Tuning a minibinder against a bacterial NADH dehydrogenase

The target, a bacterial NADH dehydrogenase or one domain of it: MNFQELAVKRYSVRNFRQIPIPKAIIDQILMAGNAAPTAHNNQPQKVIVVHSPQGLETLKKCTECHYNAPLAFIVCYDKEKCWERGYDHKHSGDIDASIVATHMMLEASDLGIGSTWIMYFIPEAVRVEFGLPDNVEPVAILIMGYSDAEPSKDHLKRRNLEEYVSYR

The starting binder, 77 residues long: MTPEEFDKELKRGNRRARARNARRSKGMSKNDAARELVKDYRKVFKRVFKKYLRSNGLSEGPDSEEVKKELLKMFTF

The predicted pose of the binder on its target:
């Protein structure tokens, strides 16, 4: 499958079979995230793999959007390792962590693993329940699993490129 | 109540929860303050979702879990 086919084929899965994801598959997903570019190659990401029954129950305290997935990744960054743009002090951390998470999500799709990106979680709950230090900022929770679900009709609805692309 | 109004009601309730937590947490440990805020966020969600169900002619019960799952799609991508 070429990359454009993969990018179109990936869709948000919100119905999961209750089957554990093999460690070898988890490792492949993590390696794809590890390959992500980050600002100045600072690699500020920290990733928590949530795969145990106890960890998955703990995750439910942090978000209503868990969809009872059998696997999740909490993708974070360390504020102390981020690059900062000198003109306006914008920090790279959210961008870096989002690139890592996107690599992981696309790799999962290529391996036949369904996923959804949760932004709607309680950051304070994640910090307390997963023991995050103050300098570590959670950015995304990727829930994952095998699924027989089909993509929604809206998944393929996209703007025409000329609506947001300009040439100069 | 529409999904968009549901989201606005959550934002309003969550702002009030944060304000209460800021006042109440003076003298608490950081972790204890966070735990109290999490409880309040969960209460806000439960209250607003119950209002959403009622405004759509529904009540809490077995069927409301499917309604919740569908509603929450707007918060994921």

The binder meets the target mainly through its second and third helices and a short tail. Helix 2 lies across the target's I122, E124, A125 and V128, while helix 3 follows a target loop carrying E64, C65 and Y67. The tail reaches the target's R14 and the strand from T116 to I118.

All structures and binding outcomes here are computed predictions, not measurements. Each candidate adds mutations to the template, the best binder so far, and is compared with it.

Would you keep a candidate carrying Y41E and F77V, or drop it? Prediction: drop it; binding suffers. The binder's Y41 rests against the target's I122, which glutamate only grazes. At the tail, valine preserves phenylalanine's contacts with the target's W117 and M119 and adds a backbone hydrogen bond to S12. Trading an aromatic ring for a charge beside greasy I122 is the likelier cost, though the two mutations are not separated.

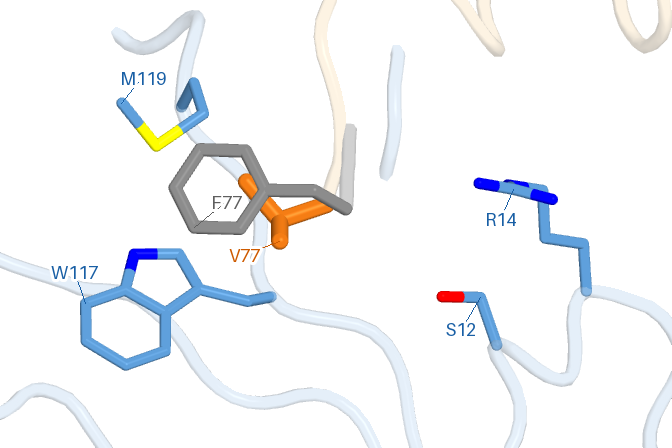
F77V beside the target's S12, R14, W117 and M119, with the old side chain in gray, the new one in orange and target residues in blue. The close-ups each come from a single predicted structure, whose polar contacts are dashed; some don't hold up in repeat predictions, and the text doesn't count them.

Are L72Q and F77M tolerated together without loss of affinity? Prediction: no, a great deal of affinity is lost. The binder's L72 had nestled against the target's E64 and C65, and F77 against W117 and M119, but this candidate cannot be placed reliably on the target. Methionine stays hydrophobic while glutamine turns a nonpolar contact polar, so suspicion falls on L72Q.

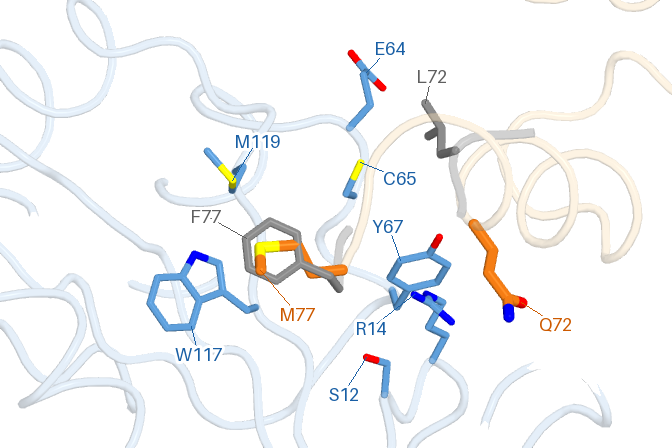
F77M and L72Q, with target residues including E64, C65, W117 and M119.

In terms of binding, is F77L an improvement or a regression over the template? Prediction: neither; it performs on par. Like phenylalanine, leucine touches the target's W117 and M119 and pairs with W117 backbone to backbone. New backbone hydrogen bonds to the target's S12 and R14 bring no clear gain. This last binder position apparently does not need a ring.

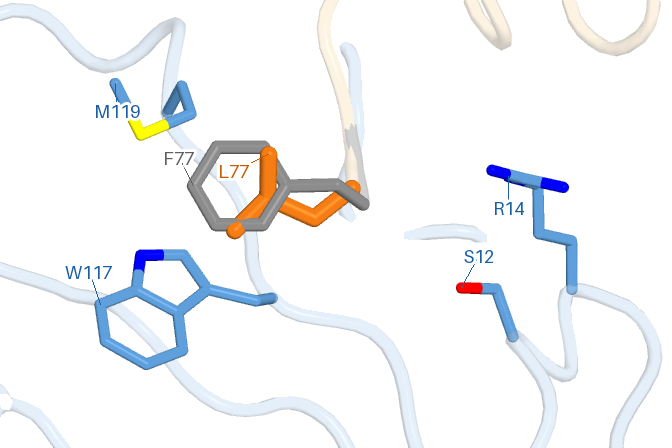
F77L near the target's S12, R14, W117 and M119.

Could V38L with F77M cost the binder some of its grip? Prediction: yes, the grip loosens. The binder's V38 fits among the target's I122, E124 and A125. Leucine keeps A125 but trades the other two for K61, and the neighboring binder residue L37 loses E124. Methionine retains the tail's contacts, so the longer side chain at 38 probably fits poorly. This candidate still docks with F77M, which adds to the suspicion of L72Q earlier.

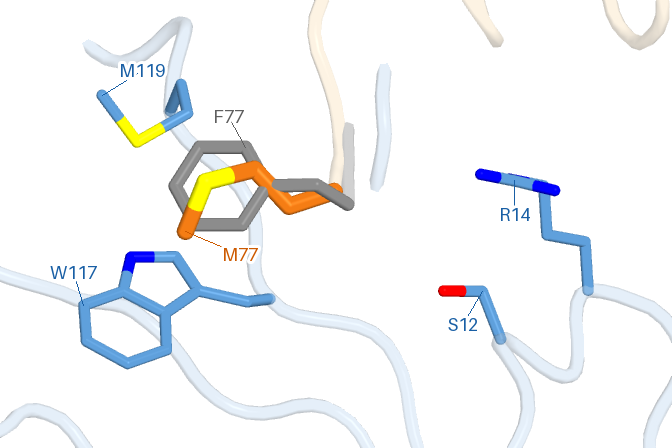
F77M near the target's S12, R14, W117 and M119.

Is R42P bad news for binding? Prediction: yes, binding suffers badly. The binder's R42 donates a hydrogen bond to the backbone of the target's K61, and with proline no dependable bound structure emerges. Proline cannot donate that bond and also lacks the backbone NH a helix relies on, so it may disrupt helix 2 itself.

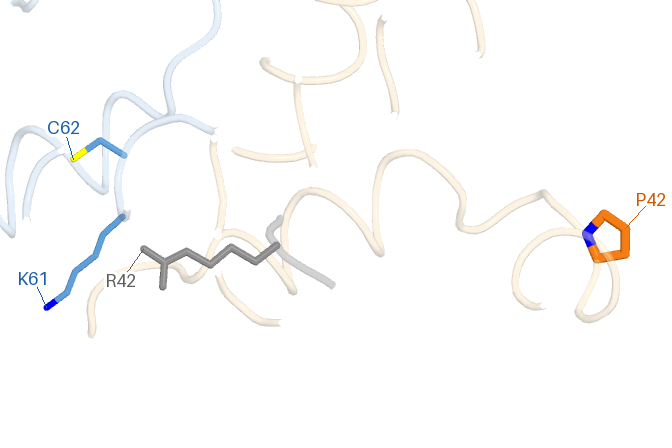
R42P, overlaid on the template's pose, near the target's K61 and C62.

Would you keep or drop a candidate with A34R and K68D? Prediction: either way; binding hardly shifts, and the template stays. The binder's A34 only brushes the target's E124 and V128. Arginine reaches both and forms a salt bridge with the target's D134, but also presses against the like-charged R127. Meanwhile, aspartate at binder position 68 gives up lysine's salt bridge to the target's E64. Gains and losses may cancel.

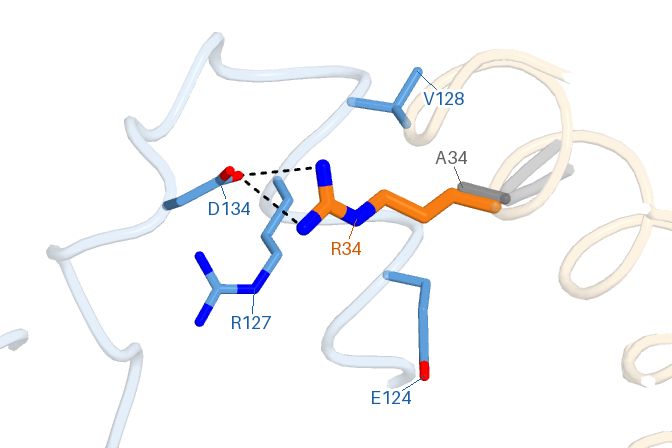
A34R among the target's E124, R127, V128 and D134.

Can the binder take Y41K and K73D without losing affinity? Prediction: no, affinity falls. Lysine at 41 still touches the target's I122 and adds a salt bridge to E124. Aspartate at 73 keeps the old contacts with the target's R14 and Y67 and adds a salt bridge to R14. However, the binder's V38 comes away from the target's I122, and its K69 from Y67. The new charge pairs seem not to repay the lost packing, and either mutation could be responsible.

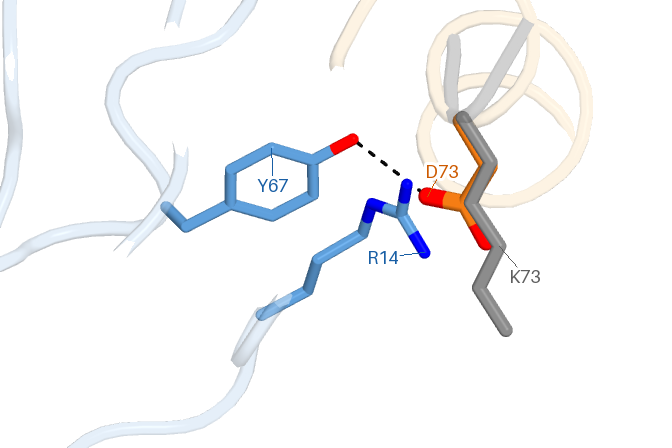
K73D beside the target's R14 and Y67.

Is K68P a step forward or back for binding? Prediction: a step back. The binder's K68 forms a salt bridge with the target's E64, whereas proline makes no lasting contact. The candidate with K68D lost that bridge too and held level, so either A34R compensated there or proline does extra harm by straining helix 3.

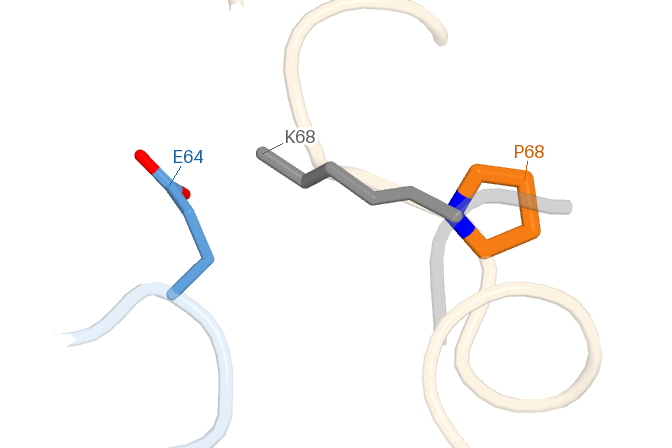
K68P near the target's E64.

Could A34Y with R42Q weaken the binder's hold? Prediction: no, the hold tightens, and this candidate becomes the template. Where alanine scarcely reached the target, tyrosine lies against its E124, R127 and V128. Glutamine preserves arginine's hydrogen bond to the backbone of the target's K61. The ring plausibly fills spare room without placing a positive charge beside R127, but shedding a charge near K61 could help too. Both mutations are carried forward, and neither can claim the credit alone.

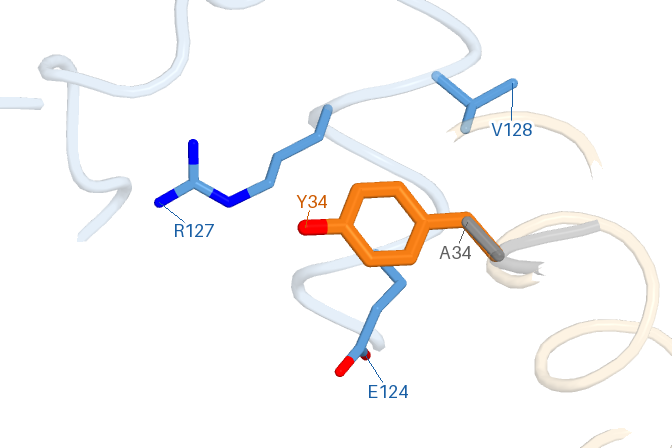
A34Y beside the target's E124, R127 and V128.

Does F77Y spell trouble for binding? Prediction: no, it is about neutral, and F77 stays. Tyrosine keeps the contacts with the target's W117 and M119, and its backbone gains hydrogen bonds to S12 and R14. Elsewhere, the binder's L10 leaves the target's Y120, and its T76 loses I118 and a backbone bond to R14. The added hydroxyl seems to offer no net benefit.

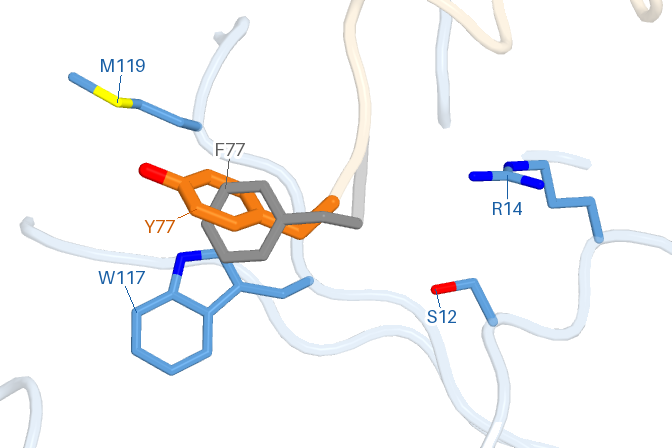
F77Y near the target's S12, R14, W117 and M119.

Would you keep T76F or drop it? Prediction: drop it; binding suffers severely. The binder's T76 hydrogen-bonds to the target's R14 and tucks against C65, T116 and I118. Phenylalanine finds the target's Y67 but loses I118 and the hydrogen bonds. Backbone bonds from the binder's F77 to the target's W117, and from K73 to Y67, also disappear. A large ring probably pries the tail out of a space suited to a small polar residue.

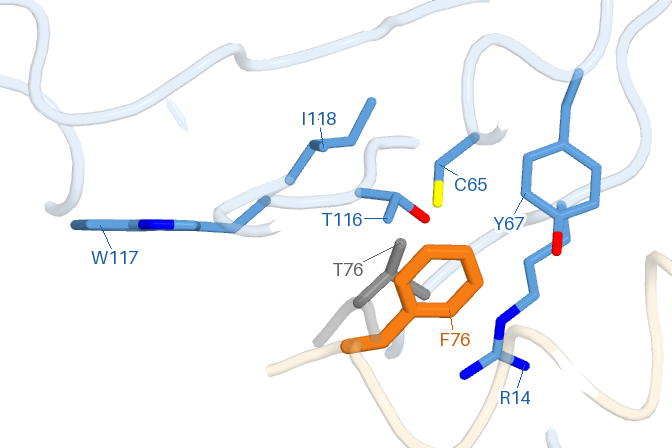
T76F among the target's R14, C65, Y67, T116, W117 and I118.

Is F77I tolerated without loss of affinity? Prediction: yes, with affinity about unchanged, so the template stands. Isoleucine preserves the contacts with the target's W117 and M119, including the backbone pairing with W117. Leucine and tyrosine did the same, suggesting that the backbone bond and some hydrophobic bulk matter more here than exact shape.

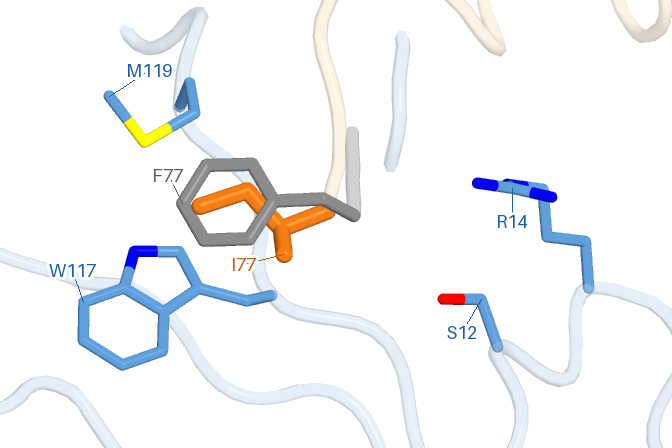
F77I near the target's S12, R14, W117 and M119.

For binding, is L10F an improvement or a regression? Prediction: a regression. Both leucine and phenylalanine at this helix 1 position touch the target's Y120, so the ring gains no new partner. The binder's T76 loses the target's I118 and a backbone bond to R14, but that also happened with the neutral F77Y. The contacts do not explain this decline.

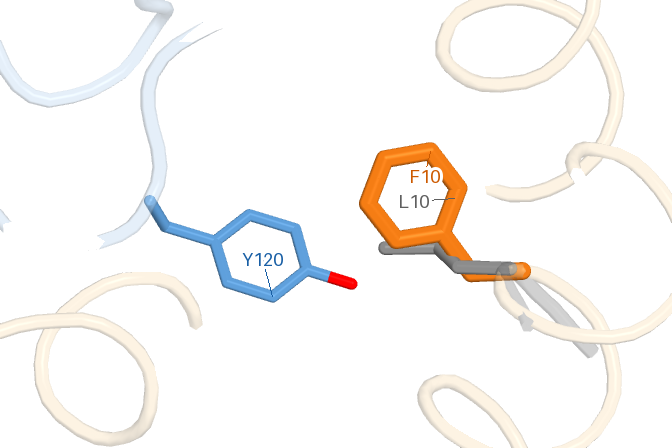
L10F beside the target's Y120.

Could K69F cost the binder some of its grip? Prediction: no, the grip tightens, and K69F joins the template. Lysine touched only the target's Y67. Phenylalanine keeps the backbone hydrogen bond to that residue and spreads across H66, Y67 and N68, while the binder's E65 gains a hydrogen bond to the target's N68. A flat ring probably covers this loop better than a flexible, charged chain, outweighing small losses at the binder's L10 and T76.

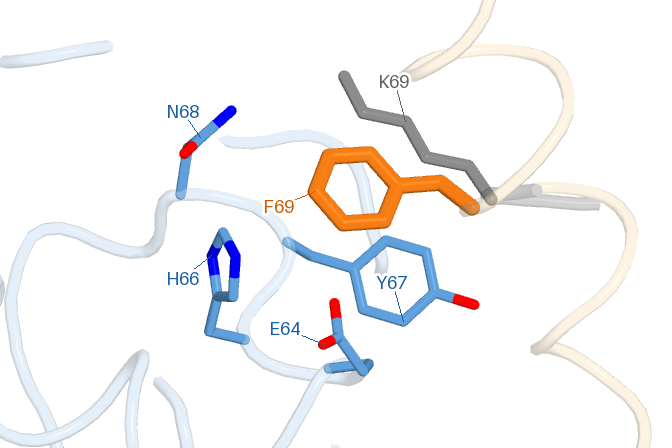
K69F near the target's E64, H66, Y67 and N68.

Is K30Y bad news for binding? Prediction: yes, binding weakens. The binder's K30 lies against the target's D134 and forms a salt bridge with it, while tyrosine finds no stable partner. This acidic spot seems to call for a positive charge, which a ring cannot supply.

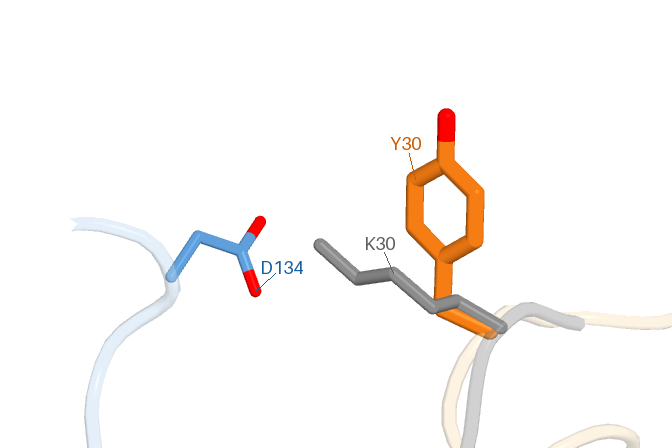
K30Y near the target's D134.

Would you keep a candidate with F69T and K73Y, or drop it? Prediction: drop it; binding falls sharply. Threonine holds on to the target's Y67 but gives up H66 and N68, and the bond from the binder's E65 to N68 goes too. Tyrosine at 73 touches the target's R14 and Y67 but lacks the backbone hydrogen bond that K73 made to Y67. Both mutations erode the hold on one loop, so both may contribute.

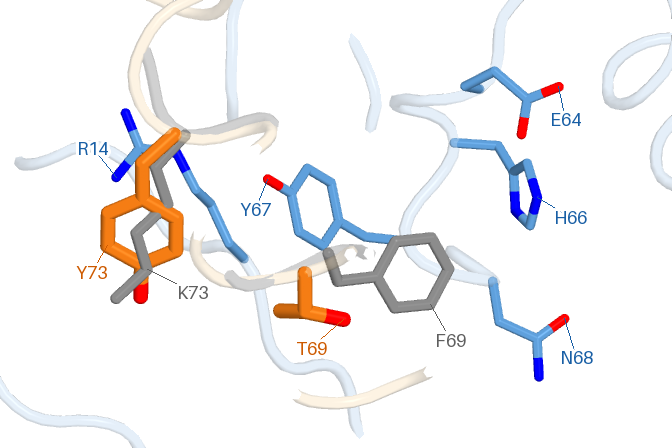
F69T and K73Y, with the target's R14, E64, H66, Y67 and N68.

Are Q42W and F69W tolerated without loss of affinity? Prediction: no, affinity drops steeply. Tryptophan at 42 retains the hydrogen bond to the target's K61 and adds contact with T63, E64 and I122. Tryptophan at 69 keeps the target's Y67 and N68 and bonds to the backbone of E64, but loses H66, and the binder's E65 again lets go of N68. Either bulky ring may crowd the interface, though the contacts leave the size of the loss unexplained.

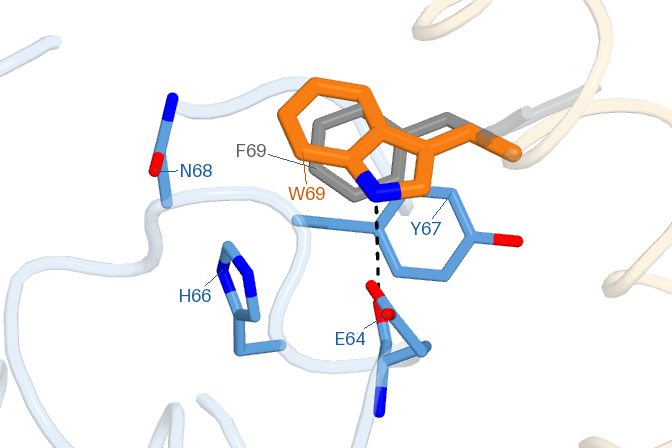
F69W near the target's E64, H66, Y67 and N68.

The best design overall carries A34Y, R42Q and K69F. It is predicted to bind far better than the starting binder, with a confidently modelled interface.

Its sequence: MTPEEFDKELKRGNRRARARNARRSKGMSKNDAYRELVKDYQKVFKRVFKKYLRSNGLSEGPDSEEVKFELLKMFTF

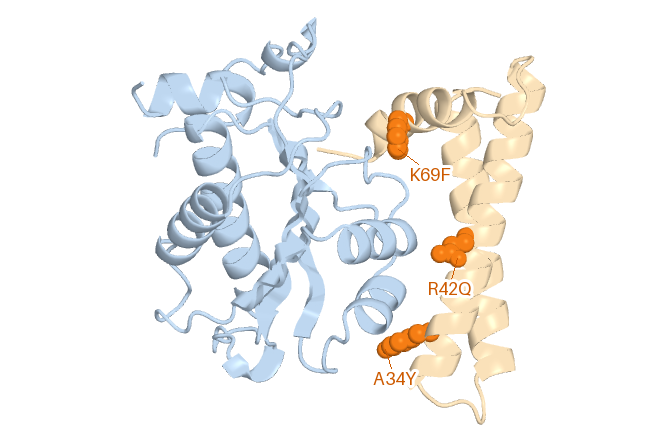
The whole final complex, with the target in pale blue, the binder in pale orange and side chains that differ from the start as orange spheres.

Along binder helix 2, the predictions favor a positive K30 facing the target's D134, and a compact V38 and aromatic Y41 over I122. They also favor, as a pair, tyrosine at 34 across the target's E124, R127 and V128 and glutamine at 42 bonding to K61. Along helix 3, they favor phenylalanine at 69 over the target's H66, Y67 and N68, probably a hydrophobic L72 against C65, and keeping K68 and K73. In the tail, position 76 suits a small hydrogen-bonding threonine, while 77 accepts several hydrophobic or aromatic side chains with its backbone paired to the target's W117.

The predictions argue against proline in the contacting helices, rings at binder positions 10, 30 and 76, tryptophans together at 42 and 69, and salt bridges gained at the expense of packing.